# Mutating a minibinder against ribosomal protein L17

The target was 50S ribosomal protein L17 from Candidatus Woesebacteria, or possibly one domain of it.

Target sequence: MRKKVFGKKLGRNRKSRNILFRSLAKETISHGSIKTTKAKAKAVLPELERLIGFVKDNSLVARREALGKLGNDKKAADALFKKYGALASSRNSGYVRITNLAPRRGDSAEMVSLSWVEMPEEEKKKNENVPNKNKRN

Starting binder sequence: EERVFKIILEEEGKPPVEYFVRISLDEDGWLRVRIIRKDGDEPDEFDIYFSPFGGELTEEAIERAKEVVENVIKELKKEFPSIVKAEFEEIN

Structure prediction before any mutation:
């Protein structure tokens, strides 16, 4: 009888890797942007684009597909459809931007910002309310 | 400054596997969440920076970061039924 094996490295097992990337996608939906390594951002980008495609479609089938892609997280799926209708309507593709950042100290990892090309109104207000000496930026 | 947590995952019939979770702010006030193998062999299992939280690692920021990790653990338990125990605790 073969032993069940949970891999010690989360990123090497396809199922656990998908869980980690789904978490990155959910945080991008929630915050409008994240920073991570370039490799992780490139892996997540197609999923984010597909998710906005479901928002654009906005059918019951599209909502079910988005829910499944988000691991049946209804809160995340509801946030997706609530926040990103305008972005989905503004264009046909290219919803997500990757911006290079300075290499990370310590390991010189290639770092990027992963963000929506148009921020939802809710995130714009949050960013303006963060304590920041230069509000006009 | 950072707060450190430990994840212990147990599969049926196997020794526990440990991960460290480090929650910190970067120099621009972004909240960073890392999941690292015990002993930090290489590389981070998970590494994300999200939304500026200001200049302090508040309890609100910590709870937000913990939610991210707790959701990952929840999904792992769903995907791998062989996981019979999962612990997530702050360590000193």
């Amino acid at each position: 009888m073969r032993k069940k094996v949970f891999g010690k490295k989360l990123g090497r097992n396809r199922k656990s890797r998908n869980i980690l990337f789904r978490s990155l996608a959910k945080e991008t939906i929630s915050h409008g942007s994240i920073k991570t390594t370039k490799a992780k951002a490139k892996a997540v980008l197609p999923e984010l684009e597909r998710l906005i495609g479901f928002v654009k479609d906005n059918s019951l089938v599209a909502r079910r597909e988005a829910l499944g892609k988000l691991g049946n997280d209804k809160k995340a799926a509801d946030a997706l459809f609530k926040k990103y209708g305008a972005l989905a309507s503004s264009r046909n593709s290219g919803y997500v931007r990757i911006t290079n950042l300075a290499p990370r100290r310590g390991d010189s990892a290639e770092m990027v910002s992963l963000s929506w090309v148009e921020m939802p109104e809710e995130e714009k207000k949050k960013n303006e309310n963060v304590p920041n000496k230069n509000k006009r930026n | 400054e950072e707060r450190v947590f430990k994840i212990i995952l147990e599969e049926e019939g196997k020794p526990p596997v440990e991960y460290f979770v480090r929650i910190s702010l970067d120099e621009d006030g972004w909240l960073r969440v890392r999941i690292i193998r015990k002993d930090g062999d290489e590389p981070d299992e998970f590494d994300i920076y999200f939304s500026p939280f200001g200049g302090e690692l508040t309890e609100e920021a910590i709870e937000r970061a913990k939610e991210v990790v707790e959701n990952v653990i929840k999904e792992l338990k769903k995907e791998f039924p062989s996981i019979v125990k999962a612990e997530f605790e702050e360590i000193n």

All structures and binding effects described here were computed rather than measured.

## Trial 1: E45P+I48L

The predicted outcome of E45P+I48L for engagement of the target was a large loss. Both positions lay on the binder's fourth strand. Glu45 had rested against target Lys9 and Leu10 and hydrogen-bonded to the backbone of Leu10 and Gly11, whereas proline made no lasting contact. Binder Ile48 had touched target Leu24, Glu27 and Ile34, but leucine reached only Leu24, and the binder shifted. Proline lacks a backbone NH and suits strands poorly, although the pairing left its share of the loss uncertain. The starting sequence remained the working design.

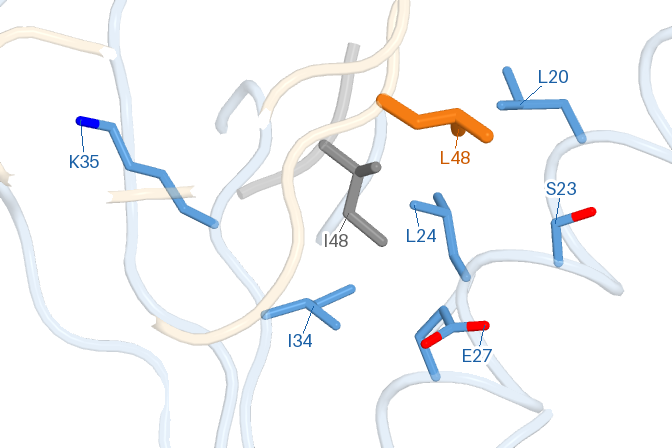
I48L near target Leu24, Glu27 and Ile34, with the old side chain in gray, the new one in orange and target residues in blue. The close-ups each come from a single predicted structure, whose polar contacts are dashed; the description keeps to bonds found in a majority of the models.

## Trial 2: W30F

Were the binder to take on W30F, the predicted result would be a loss of binding. Trp30, on the binder's third strand, had covered target Ile34 and Lys35, while phenylalanine met only Lys35. A new salt bridge from binder Asp28 to that lysine did not compensate. The broader tryptophan ring was probably needed to span both residues, and it stayed.

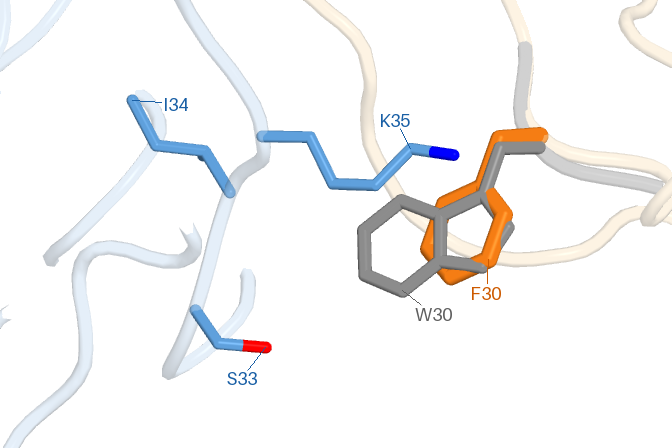
W30F beside target Ser33, Ile34 and Lys35.

## Trial 3: I48L+E75K

With I48L+E75K, the target was expected to be held more weakly. Glu75, on the binder's helix, had leaned on target Ile19 and formed salt bridges with Arg22 and Lys26. Lysine gave these up and paired with target Glu27. The binder shifted again, bringing its Leu48 against target Phe21, Leu24, Ala25, Thr28 and Ile34 but pulling its first strand off target Phe6. Placing a positive charge near basic residues plausibly hurt, though leucine, present in both shifted poses, could also have contributed. Neither mutation was kept.

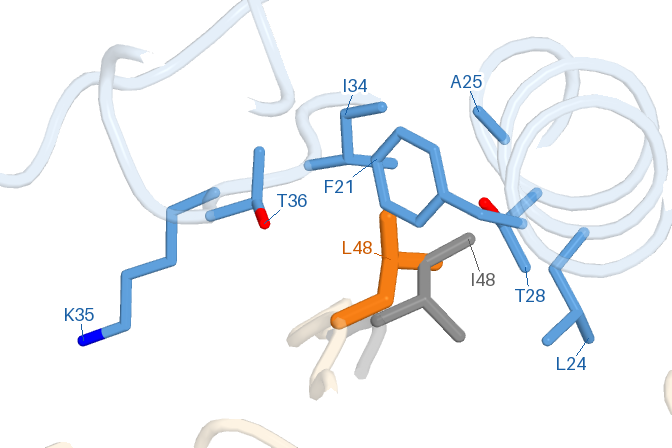
I48L among target Phe21, Leu24, Ala25, Thr28 and Ile34.

## Trial 4: I48M+S51K

Per the model, I48M+S51K probably enhanced recognition of the target. Binder Met48 retained isoleucine's contacts with target Leu24, Glu27 and Ile34. In the following binder loop, Ser51 had rested on target His31, which Lys51 only grazed. A flexible, unbranched methionine may have fitted this largely hydrophobic patch better, but the contacts showed no clear cause and neither mutation was tested alone. Both entered the working design.

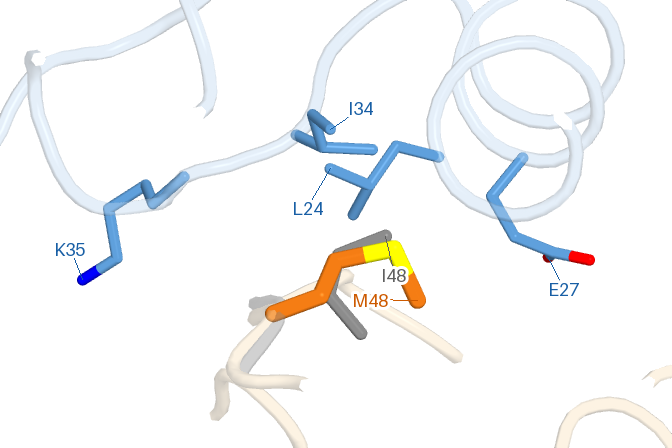
I48M against target Leu24, Glu27 and Ile34.

## Trial 5: G29V+F50Q

The computed outcome of G29V+F50Q for engagement of the target was a loss. Phe50, on the binder's fourth strand, had lain against target His31, whereas glutamine hydrogen-bonded to target Glu27. On the third strand, Gly29 had brushed target Lys133 and valine found no stable partner, while neighboring binder Trp30 lost target Ile34. Either removing the ring or crowding the glycine site could have been responsible. The pair was discarded.

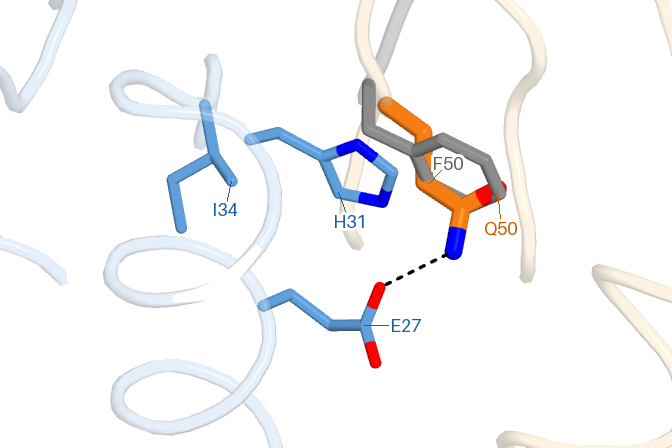
F50Q near target Glu27, His31 and Ile34.

## Trial 6: G55N+R64I

Were the binder to adopt G55N+R64I, the predicted result would be essentially no change in binding. Arg64, on the binder's helix, had made a salt bridge with target Glu27 and a hydrogen bond to His31, and isoleucine replaced neither. Binder Gly55, in a loop, had scarcely reached target Arg136, and asparagine made no persistent contact. The arginine's bonds thus seemed dispensable, perhaps because water competes well for exposed polar groups. The working design was unchanged.

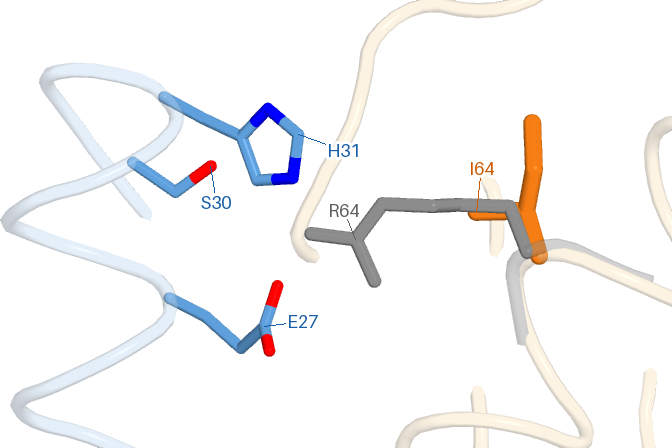
R64I facing target Glu27, Ser30 and His31.

## Trial 7: K14E+F46A

With K14E+F46A, the target was predicted to be held more weakly. Binder loop position 14 had no regular contact as lysine or glutamate. Phe46, on the fourth strand, had spread across Leu20, Ser23 and Leu24 of a target helix, whereas alanine reached only Leu20. The backbone hydrogen bond linking binder Asp47 to target Thr36 also disappeared. Lost hydrophobic packing was the likelier cause, though it was not isolated, and both mutations were dropped.

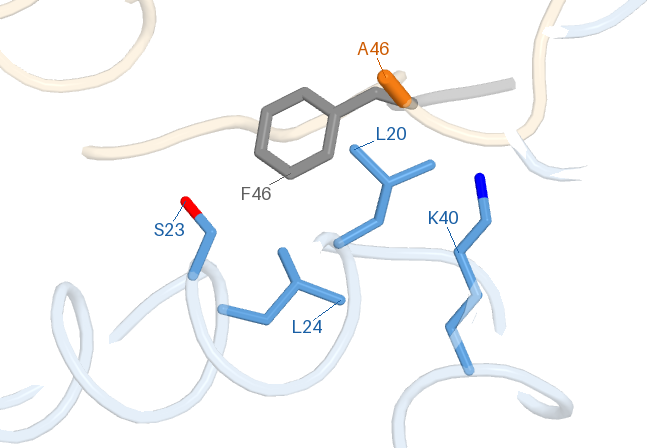
F46A near target Leu20, Ser23, Leu24 and Lys40.

## Trial 8: E45D

Per the model, E45D probably impaired recognition of the target severely. Binder Asp45 touched only target Gly11, giving up glutamate's packing on Lys9 and Leu10 and its hydrogen bonds to the target backbone. Farther along the strand, binder Phe46 lost target Leu24 and binder Asp47 lost its bond to target Thr36. Because the charge was conserved, reach probably mattered: aspartate is one methylene shorter, and the proline of trial 1 could not supply those bonds either. Glu45 stayed.

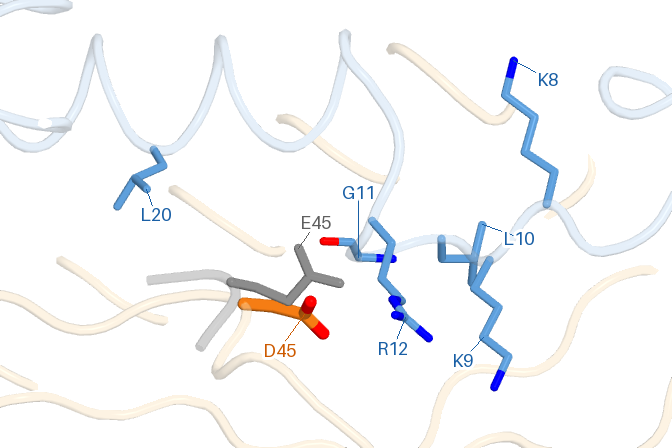
E45D beside the target stretch from Lys8 to Arg12, and Leu20.

## Trial 9: F50L

The predicted outcome of F50L for engagement of the target was a large loss. Binder Leu50 settled against target Glu27 in place of His31. As in the previous trial, binder Phe46 and Asp47 lost their contacts with target Leu24 and Thr36, respectively. Hydrophobicity alone was evidently insufficient, suggesting that a flat ring against the histidine helped seat the whole strand. Phe50 was retained.

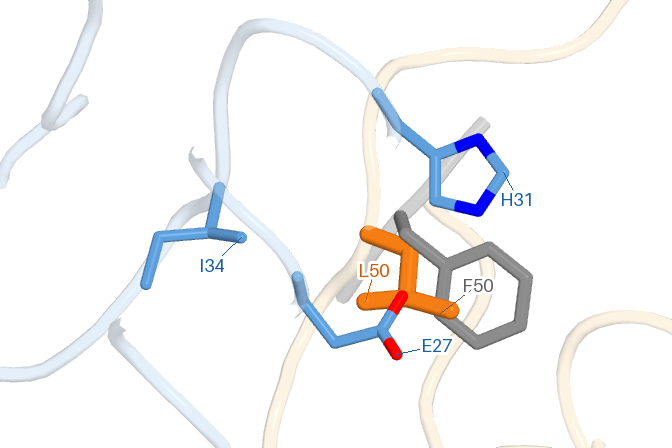
F50L near target Glu27, His31 and Ile34.

## Trial 10: V72D

Were the binder to take on V72D, the expected result would be a large loss of binding. Val72, on the binder's helix, had only lightly touched target Ile19, Leu20 and Ser23, yet with aspartate no reliable bound arrangement emerged. There were therefore no new contacts to interpret. A charge is costly to bury in such nonpolar surroundings, and aspartate may also have destabilized the helix. The valine stayed.

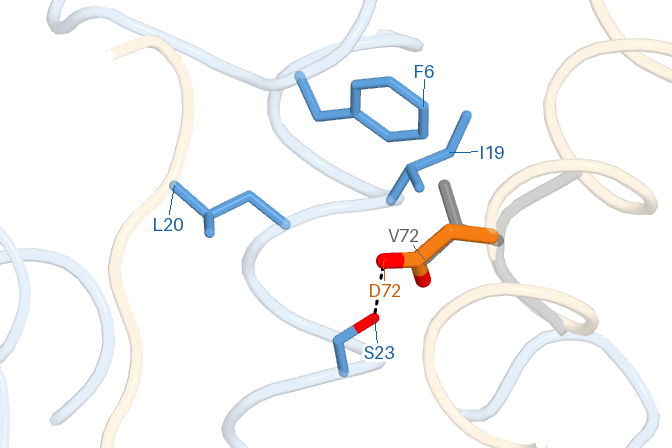
V72D near target Phe6, Ile19, Leu20 and Ser23.

## Trial 11: F53D

With F53D, the target was predicted to be held more tightly. Phe53, in a binder loop, had rested against target Lys126, while aspartate had no consistent partner. Binder Arg64 also lost its hydrogen bond to target His31. These contacts did not explain the gain. Possibly an acid suited this peripheral loop better than a greasy ring, given the target's many basic residues. F53D joined I48M+S51K in the working design.

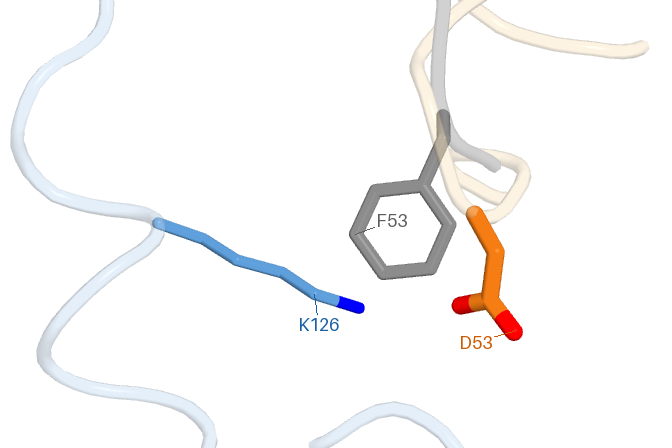
F53D near target Lys126.

## Trial 12: F50I+F80M

Per the model, F50I+F80M probably impaired recognition of the target. Binder Ile50 still touched target His31. Phe80, in the loop after the binder's helix, had contacted target Phe6, Lys15 and Ser16, but methionine kept only Lys15. Adjacent binder Glu79 traded its salt bridge with target Lys15 for one with Arg22. With both aromatic rings removed at once, this trial could not assign the loss to either, and the pair was set aside.

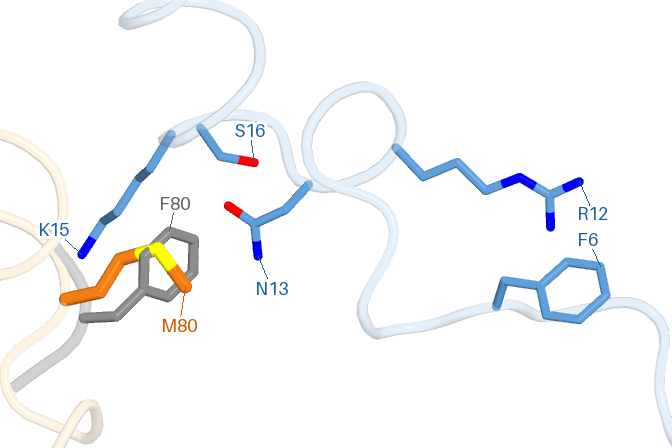
F80M near target Phe6, Asn13, Lys15 and Ser16.

## Trial 13: P15E

The computed outcome of P15E for engagement of the target was no appreciable change. Neither proline nor glutamate at this binder loop position made a lasting contact, which probably explained the tolerance. A salt bridge appeared elsewhere, between binder Asp53 and target Lys126, without evident benefit. The mutation was not carried forward.

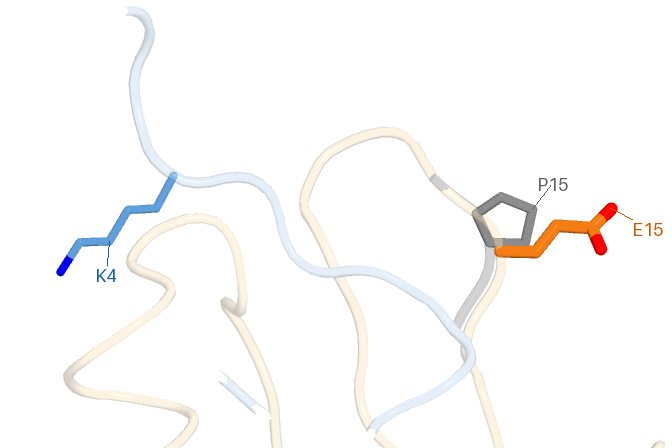
P15E near target Lys4.

## Trial 14: F50I

Were the binder to adopt F50I alone, the predicted result would be a large loss of binding. Like phenylalanine, binder Ile50 touched target His31, so mere contact was not enough. Binder Asp44 lost its backbone hydrogen bond to target Lys40, and binder Arg64 lost its bonds to target Glu27 and Ser30. Together with the glutamine and leucine variants, this suggested a need for the aromatic ring's shape. F50I could also account for the milder loss in trial 12, leaving no clear case against F80M. Phe50 stayed.

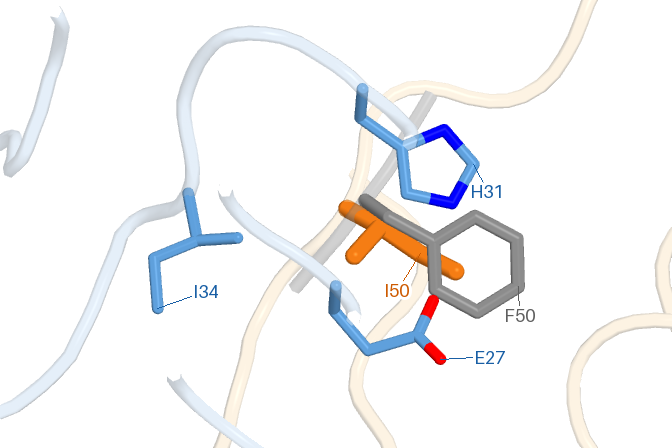
F50I against target His31, with Glu27 and Ile34 nearby.

## Trial 15: F20D+R37E

With F20D+R37E, the target was expected to be held more weakly. Position 20, on the binder's second strand, had no stable target contact before or after. Binder loop residue Arg37 had none in this working design either, whereas glutamate lay against target Lys8 and Lys9. Despite that apparently suitable charge, binder Phe46 lost target Ser23 and binder Asp47 lost its bond to target Thr36. Aspartate favors strands poorly and may have disturbed the binder's sheet, but the effects were not separated. Neither mutation was kept.

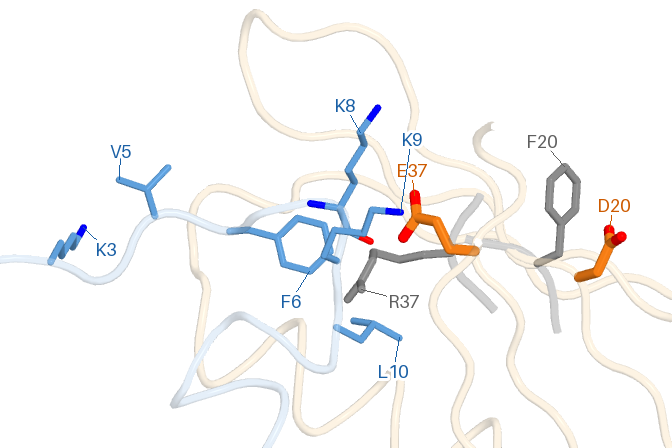
R37E and F20D near target Phe6, Lys8, Lys9 and Leu10.

## Trial 16: P15E+R64H

Per the model, P15E+R64H probably left recognition of the target intact. Binder Glu15 again stayed clear of the target. Binder His64 hydrogen-bonded to target Glu27 and His31, replacing arginine's salt bridge with Glu27 and hydrogen bond to Ser30. Since P15E alone had been neutral, R64H appeared neutral too, consistent with the tolerance seen in trial 6. The working design stood.

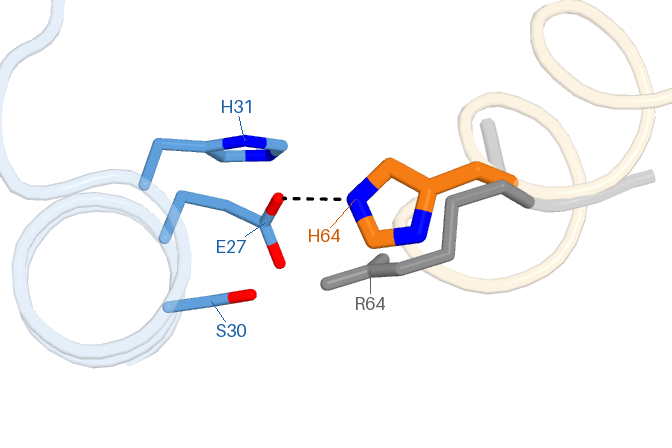
R64H facing target Glu27, Ser30 and His31.

## The final design

The best design, reached in trial 11, carried I48M+S51K+F53D. It was predicted to bind far better than the starting sequence, with a confidently modelled interface.

Final binder sequence: EERVFKIILEEEGKPPVEYFVRISLDEDGWLRVRIIRKDGDEPDEFDMYFKPDGGELTEEAIERAKEVVENVIKELKKEFPSIVKAEFEEIN

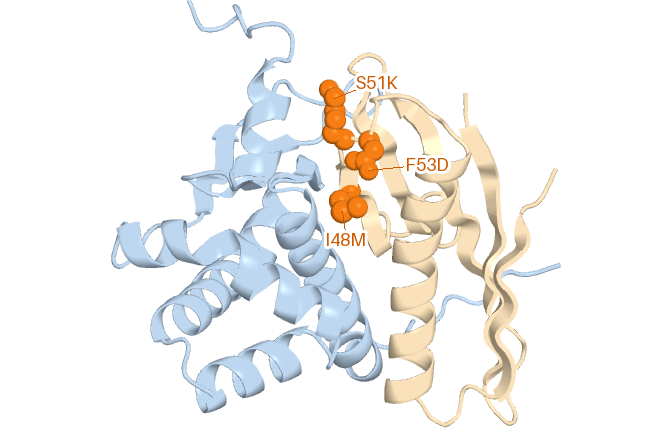
The final complex, with the target in pale blue, the binder in pale orange and the side chains that differ from the start as orange spheres.

## What this target wants from a binder

The predictions favored a well-seated fourth strand, with binder Tyr49 and Asp47 making backbone hydrogen bonds to target Lys35 and Thr36. Around that anchor, they favored large nonpolar binder side chains: Phe46 on target Leu20 and Leu24, Met48 (introduced with Lys51) on target Leu24 and Ile34, Trp30 across target Ile34 and Lys35, and especially aromatic Phe50 on target His31. Binder position 45 preferred glutamate to the shorter aspartate, although its contacts were not persistent in the final model.

Along the binder's helix, the predictions favored nonpolar Val72 near target Ile19 and Leu20, and probably acidic Glu75 facing target Arg22 and Lys26. Binder Leu9, Phe80 and Ile83 gathered around target Phe6, though their individual importance was not established. Peripheral binder position 53 preferred aspartate to phenylalanine, while positions 15 and 64 tolerated change.

The predictions disfavored shrinking binder residues 30, 45 or 46, replacing the ring at 50, and putting an acid at 72. Leucine at 48 and lysine at 75 were also suspect, though each appeared only in combination.